Fitting a nanobody to a Sphingobacterium 2'-5' RNA ligase superfamily protein

A surface that mixes charged and nonpolar side chains poses a chemical problem: a binder has to cover the greasy parts without cutting the charges off from water and leaving them unpaired. The target here, a 2'-5' RNA ligase superfamily protein from Sphingobacterium, presents such a site across helices and a stretch of loop. The binder is a nanobody of 115 residues. All structures below are computer models, and every effect on binding is predicted from them rather than measured.

Target sequence: MKKYSMVIYPYTLVKEIMQIKQELKALVGWYHSVHAEAHFTICEFFADEDDLLQIKEEVTNLITKWRKQIIRFESFDSYEGGAFYLKPDEPSNIYLEELFKSIGYKVKAIIPNAYVCTSPHLSIGRKLDKNKLSIAKKTFTSYASSFLCDGVVLREFNPNKRQYELKECIKF

Starting nanobody: QVQLVESGGGLVQAGGSLRLSCAASGFTSGNRLNAWYRQAPGKEREWVAAIGGDGDIIKYADSVKGRFTISRDNAKNTVYLQMNSLKPEDTAVYYCYVRSSRPYWGQGTQVTVSA

Predicted starting complex, target first:
């Protein structure tokens, strides 16, 4: 049994989003996810080798003909538990919700207890305390950039490094 | 159109002082993060200081604390960096930076501190 995740990487925005994370760090100090590469989490699950191969086959068959789409952002958003994130605009959110749901259905058919994200978002920081969150919300209000969603990345968690590592890219 | 115009760089001996200015125009809102970054030859660009739109948030990199002071004059839409007790390791191109919905960078001004 190993831990896996499927994510979308906004490759063309990675440097810009990492700059935003460093700007926040300059204002509030270290915070959870400050060094994490920008991504959307689709799902997370534990699987043995056989179940993983079946998941990969089912997801690949589903998405190799999936329509590519430009994902646009308009703003940051937050949650009182300390999450600060970028939220897609409404058309982009509808597209990502459909993609996430479709992938999630295939994964859950094999791994019923898999986590599937139902609210697409791109995390900037997690577990920000009240003061740090207040500064983030005051400083970062709008965001006008976009990227092309054209694939999904499968990652395997490395417990020794406590981080996910790229295992496979599945293109649309 | 956003413009950032930097001034005040130059050559100074160690222990000396310089004051950098960054005049900003073309912004529709006044509540913005302003910062200074610097880049020495062969090094990555590094953050130096930041100031919030109303001046209530001011932060410095550890390497410049106590020597550099960031300030702003909102009537002139200008941000300043007063650099005192300059050291040769402060030698770099200094960039004015503004965070709005997009990042904006100035062209940079050279600061050279001789031993």
């Amino acid at each position: 049994m190993k831990k896996y995740s499927m994510v979308i990487y906004p490759y063309t925005l990675v440097k810009e989003i990492m700059q935003i994370k460093q700007e926040l760090k300059a204002l509030v100090g270290w915070y959870h996810s400050v060094h994490a590469e920008a991504h959307f989490t689709i799902c997370e699950f534990f699987a043995d080798e056989d179940d993983l191969l079946q998941i990969k086959e089912e997801v690949t068959n589903l998405i190799t003909k999936w329509r590519k789409q430009i994902i646009r952002f308009e703003s940051f958003d937050s949650y009182e538990g300390g999450a600060f994130y970028l939220k897609p605009d409404e058309p982009s959110n509808i597209y990502l919700e459909e993609l996430f749901k479709s992938i999630g259905y295939k994964v859950k058919a094999i791994i019923p207890n898999a986590y599937v994200c139902t609210s697409p978002h791109l995390s900037i920081g997690r577990k920000l305390d009240k003061n740090k969150l207040s500064i983030a919300k005051k400083t970062f209000t709008s965001y006008a950039s976009s990227f092309l969603c054209d694939g999904v990345v499968l990652r395997e968690f490395n417990p020794n490094k406590r981080q996910y590592e790229l295992k496979e890219c599945i293109k649309f | 159109q956003v413009q950032l115009v930097e001034s005040g760089g130059g050559l100074v001996q160690a222990g000396g002082s310089l004051r950098l200015s960054c005049a900003a125009s073309g912004f529709t809102s006044g509540n913005r993060l302003n910062a200074w970054y610097r880049q020495a030859p062969g090094k990555e660009r590094e953050w130096v200081a930041a100031i919030g739109g109303d001046g209530d948030i001011i932060k410095y990199a550890d390497s410049v604390k106590g020597r550099f002071t960031i300030s702003r004059d909102n009537a002139k839409n200008t941000v300043y960096l007063q650099m005192n007790s300059l050291k040769p390791e402060d030698t770099a191109v200094y960039y004015c930076y503004v965070r709005s919905s997009r990042p904006y960078w100035g062209q940079g001004t050279q600061v050279t501190v001789s031993a």

Residues are numbered sequentially along each chain, not by an antibody scheme. Each variant is built from and compared with the parent, the best design so far.

The model says S100T strengthens the interface with the target. In CDR3, Ser100 only grazes target Ser142, and Thr100 does the same. Threonine adds a methyl branch that might steady the loop, but the contacts do not explain the gain. The mutation is carried forward.

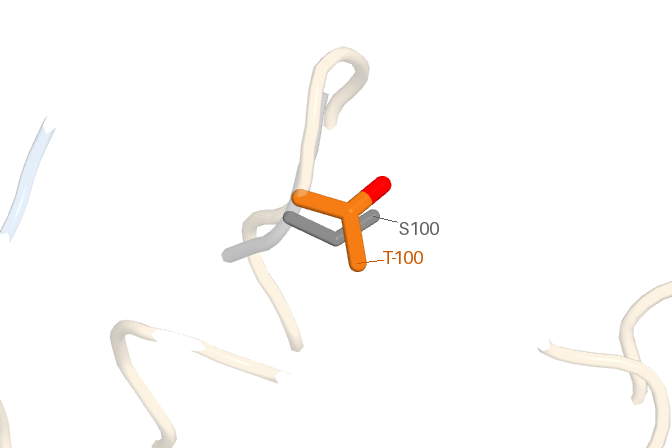
S100T, with no target residue near enough to draw; close-ups show the old side chain in gray, the new in orange and target residues in blue. Dashes in these pictures mark polar contacts in a single prediction; the text follows the consensus of the predictions, so the two can differ.

Variant L33I/G53S, modelled against the target, shows a large loss in predicted affinity. In the parent, CDR1 Leu33 rests against target Glu23, Leu27 and Thr139, while CDR2 Gly53 skims target Lys138 and Thr139. The variant cannot be placed reliably on the target. Isoleucine branches closer to the backbone than leucine, and serine needs more room than glycine, so either could spoil the fit. The parent stays.

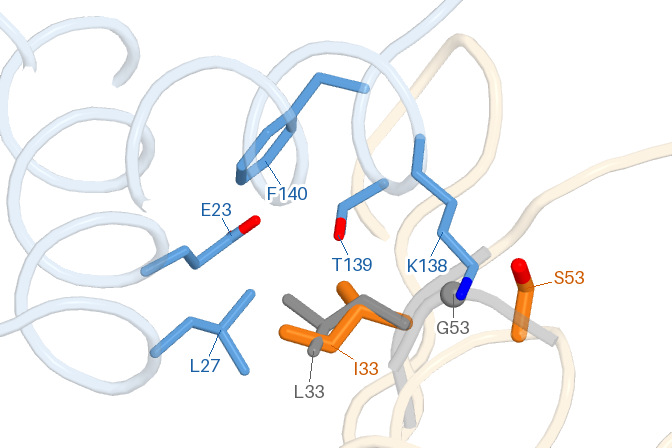
L33I/G53S with target Glu23, Leu27, Lys138, Thr139 and Phe140.

The way I read the prediction, G52T/S101A is a gain for binding. Gly52 in CDR2 has no lasting contact, whereas Thr52 reaches target Leu27, a suitable partner for its methyl group. In CDR3, Ala101 does what Ser101 does in the parent, lying against target Ser142 and Tyr143 and forming a backbone-to-backbone hydrogen bond with Ala144, which needs no hydroxyl. The added packing is a plausible cause, though neither mutation is tested alone. Both enter the parent.

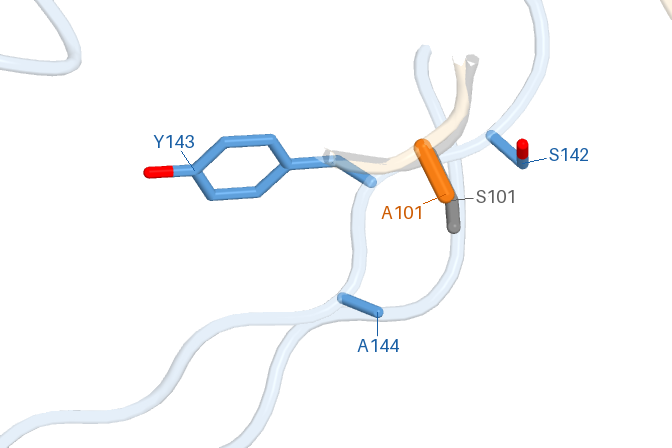
S101A beside target Ser142, Tyr143 and Ala144.

The computed verdict on N31D/I57V is essentially unchanged binding. Asn31 in CDR1 brushes target Lys138, Thr139 and Thr141, while Asp31 brushes only Lys138 and forms no salt bridge despite its opposite charge. In CDR2, Val57 is a carbon smaller than isoleucine but still meets target Ile135. The variant is not adopted.

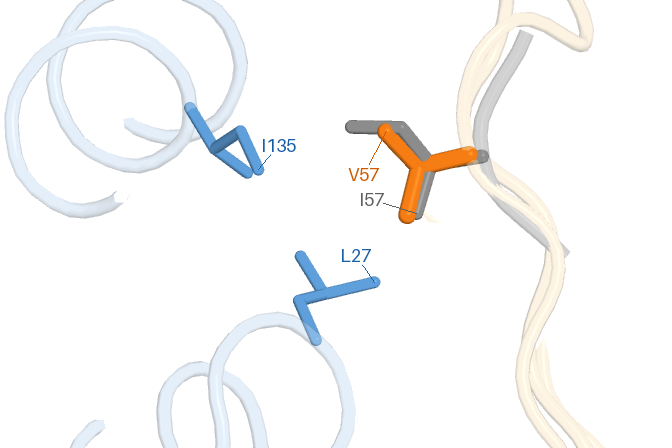
I57V beside target Leu27 and Ile135.

According to the model, R32Y leaves the interface about as strong as before. Neither arginine nor tyrosine at this CDR1 position holds a contact with the target, which probably explains why trading a charge for an aromatic ring matters so little. The parent keeps Arg32.

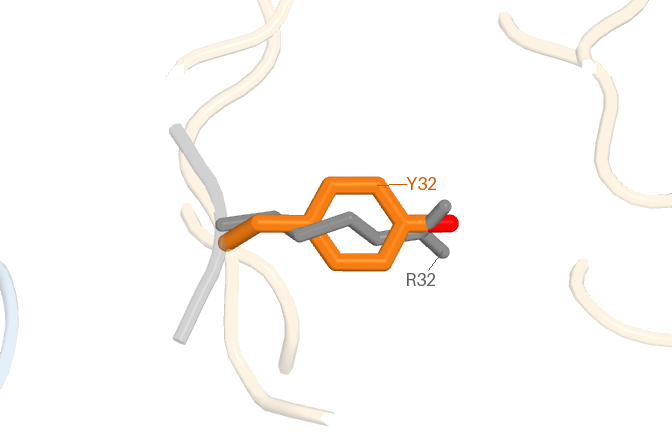
R32Y, with no target residue close enough to show.

Set against the target, variant N31D/P103G gives a predicted gain in affinity. Asp31 again makes only a glancing contact with target Lys138. In CDR3, Pro103 presses against target Glu16, whereas Gly103 hardly reaches it. Less contact is no obvious reason for a gain. Removing the rigid proline ring may let the loop settle better, but this pair does not separate the two effects. Both mutations are carried forward.

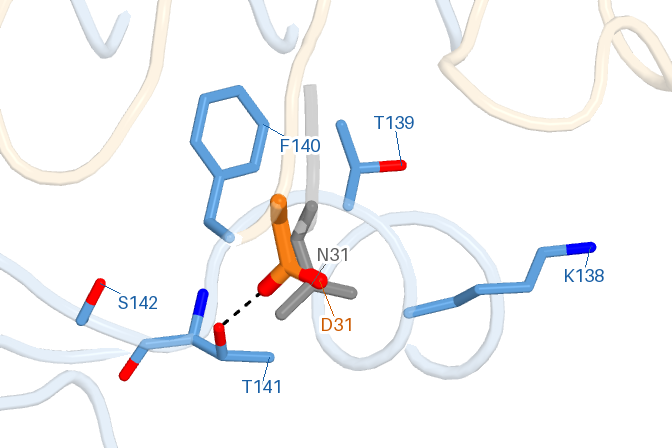
N31D with the target stretch from Lys138 to Ser142.

As I see the model, L33W/I57V is a large loss for binding. Leu33 in this parent sits against target Glu23 and Leu27. Trp33 keeps those contacts and adds Thr139 and Phe140, but binder Tyr97 loses its packing against target Gln19. Val57 still meets target Ile135 and was tolerated earlier, so the likelier cause is a bulky indole disturbing the surrounding fit. Touching more of the target need not mean fitting it better. The parent is retained.

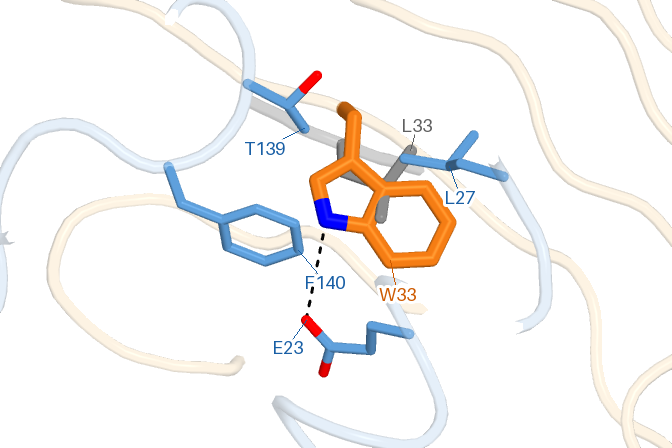
L33W among target Glu23, Leu27, Thr139 and Phe140.

The verdict on I57V alone is about the same predicted binding. Both side chains give target Ile135 a branched, nonpolar partner, so the extra carbon of isoleucine seems dispensable. This also points to Trp33 as the source of the previous loss. Ile57 stays.

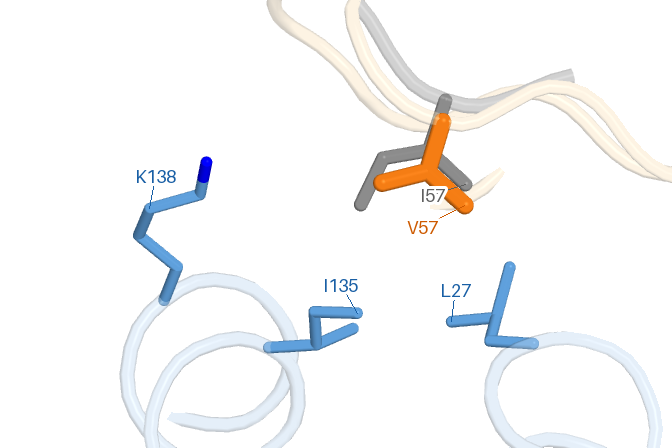
I57V with target Leu27, Ile135 and Lys138.

The model says A50W/R99M greatly weakens the interface. In the parent, CDR3 Arg99 lies against target Ile20, Glu23 and Phe140 and forms a salt bridge with Glu23. Arginine suits such a mixed patch because it carries a positive charge at the end of a hydrocarbon stem. Methionine lacks that charge, while tryptophan adds considerable bulk in CDR2, where Ala50 just reaches target Leu27. No dependable binding arrangement emerges, and either mutation could be responsible. Neither is kept.

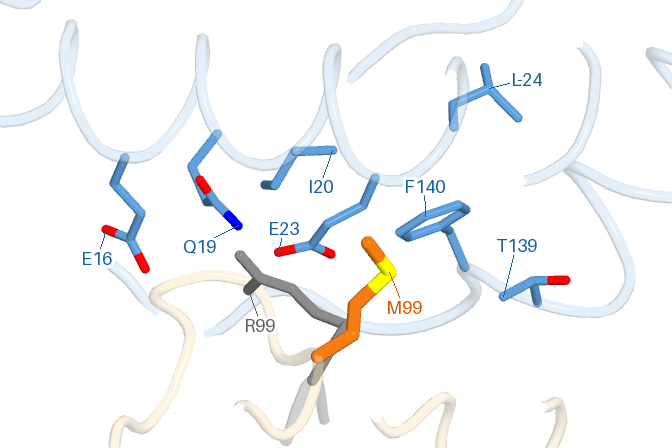
R99M overlaid on the parent's pose, with target residues including Ile20, Glu23 and Phe140.

Variant T52I/R102G comes out with a large loss in computed affinity. Ile52 keeps the contact with target Leu27 and adds Thr139. In CDR3, Arg102 leans on target Ala144 and hydrogen bonds to its backbone, but Gly102 gives up both interactions and merely grazes target Glu16. Binder Ala101 also slips off target Tyr143. Losing the arginine's hold on the target loop is a reasonable explanation, although Ile52 may contribute. The parent stands.

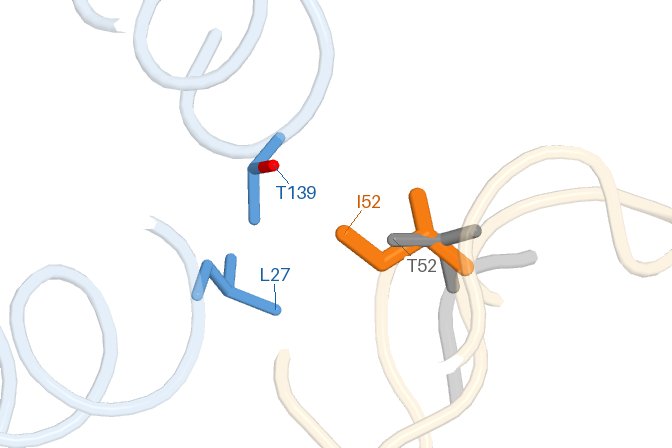
T52I beside target Leu27 and Thr139.

My reading of the prediction is that L33G is a large loss for binding. Leucine covers target Glu23 and Leu27, and glycine keeps no stable contact at all. This single mutation isolates the importance of Leu33. Together with the tryptophan variant, it suggests that the space needs filling by a nonpolar side chain of moderate size. Leu33 remains.

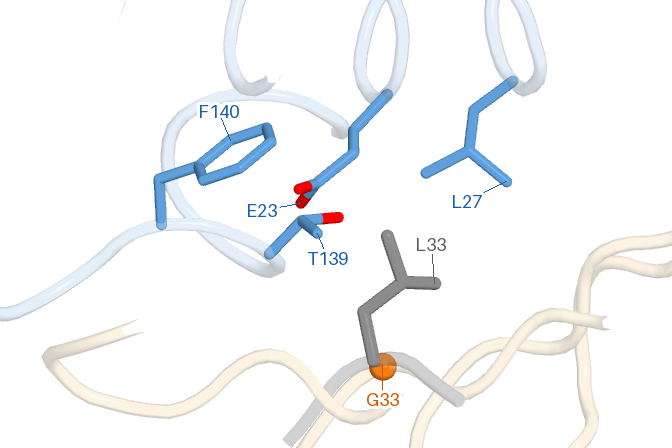
L33G with target Glu23, Leu27, Thr139 and Phe140.

For D56T/G103E, the computed verdict is reduced binding. In CDR2, the salt bridge from Asp56 to target Lys138 becomes a hydrogen bond from neutral Thr56. Glu103 makes firmer contact with target Glu16 than glycine does, but brings its negative charge near both Glu16 and Glu23. Binder Thr52 also loses its packing against target Leu27. Both mutations appear to worsen the pairing of charges, in unknown shares, and both are dropped.

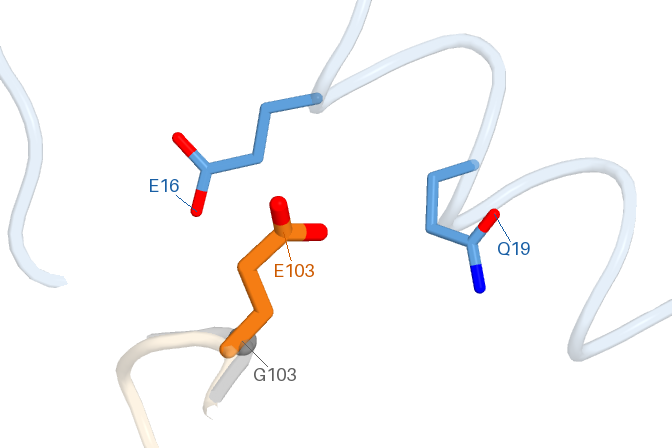
G103E beside target Glu16 and Gln19.

In the model, D31T leaves the strength of the interface about the same. Thr31 gives up the faint contact between Asp31 and target Lys138. Elsewhere, binder Arg32 comes to rest on target Thr139, while binder Ala101 loses its Tyr143 contact and its backbone hydrogen bond to target Ala144. These shifts may cancel, or each may matter little. The parent keeps Asp31.

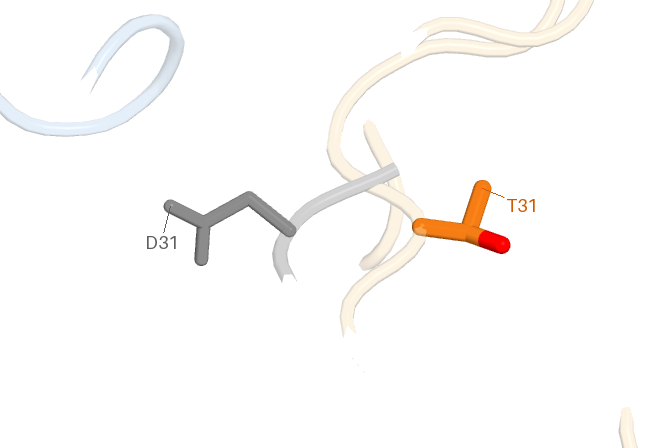
D31T, with the parent overlaid on the variant's pose and no target residue near enough to draw.

Variant I57A/K59R, assessed against the target, shows a large loss in predicted affinity. Ala57 scarcely reaches target Leu27 and Ile135, giving up the packing that isoleucine and valine both supply. Also in CDR2, Lys59 lies on target Leu27, whereas Arg59 spreads across Ala26, Leu27 and Val28 and hydrogen bonds to the Ala26 backbone. Binder Ala50 gains contact with target Ala26, but Arg99 leaves target Ile20, and Ala101 leaves target Ser142 and Tyr143. The nanobody may be shifting at the expense of CDR3, through either mutation or both. The parent is unchanged.

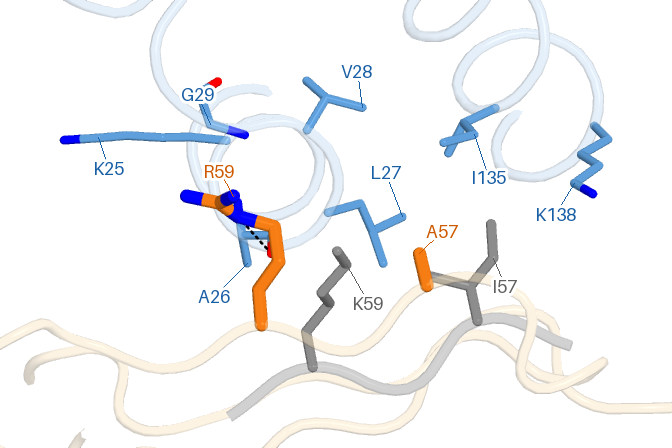
I57A/K59R with target Lys25 through Gly29, Ile135 and Lys138.

The way I see it, R99T/G103T is a large predicted loss for binding. Threonine is uncharged and probably too short to replace Arg99 against target Ile20, Glu23 and Phe140, while Thr103 adds a branch where glycine skirts target Glu16. The model finds no trustworthy placement for the variant. Both replacements of Arg99 end this way, which implicates the arginine, though each comes with a second mutation. The variant is set aside.

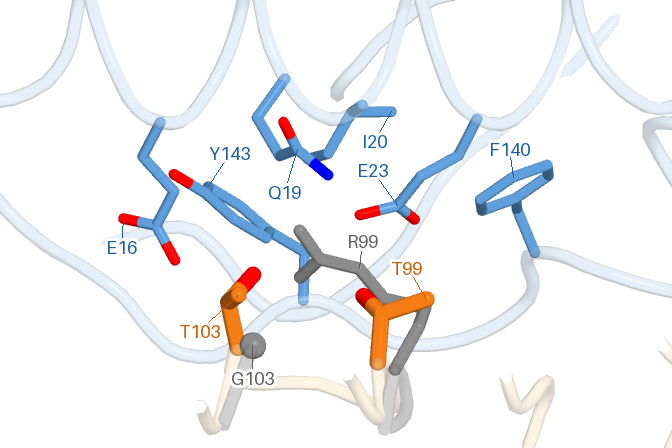
R99T/G103T overlaid on the parent's pose, with target residues including Glu16, Ile20, Glu23 and Phe140.

The best design carries N31D/G52T/S100T/S101A/P103G. It is predicted to bind far better than the starting nanobody, with moderate confidence in the modelled interface.

Final nanobody: QVQLVESGGGLVQAGGSLRLSCAASGFTSGDRLNAWYRQAPGKEREWVAAITGDGDIIKYADSVKGRFTISRDNAKNTVYLQMNSLKPEDTAVYYCYVRTARGYWGQGTQVTVSA

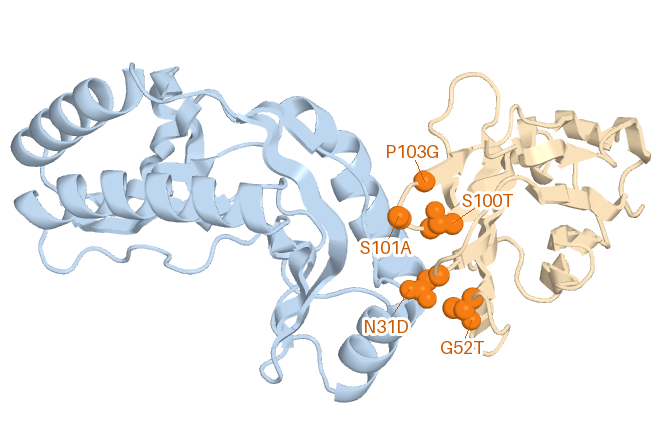
The final complex, with the target pale blue, the binder pale orange and the side chains that differ from the start as orange spheres.

Against this target, the predictions favor nonpolar side chains of moderate size over the helices. The clearest case is binder Leu33 on target Glu23 and Leu27, with binder Thr52 and Lys59 also covering Leu27, and isoleucine or valine at position 57 meeting target Ile135. They also favor paired charges, with Arg99 facing target Glu23 and Asp56 facing target Lys138. Along the target loop, they favor a small residue at binder position 101 and Arg102 bonded to the backbone of target Ala144. Binder Tyr37 and Tyr97 hydrogen bond to target Gln19 and Glu23 respectively, and Trp47 covers target Ala26, though none of these is varied.

Binder positions 31 and 32 appear tolerant of change. The predictions argue against emptying or overfilling position 33. On the less direct evidence of paired mutations, they also argue against removing Arg99 or Arg102, trimming position 57 to alanine, or placing a negative charge beside target Glu16 and Glu23.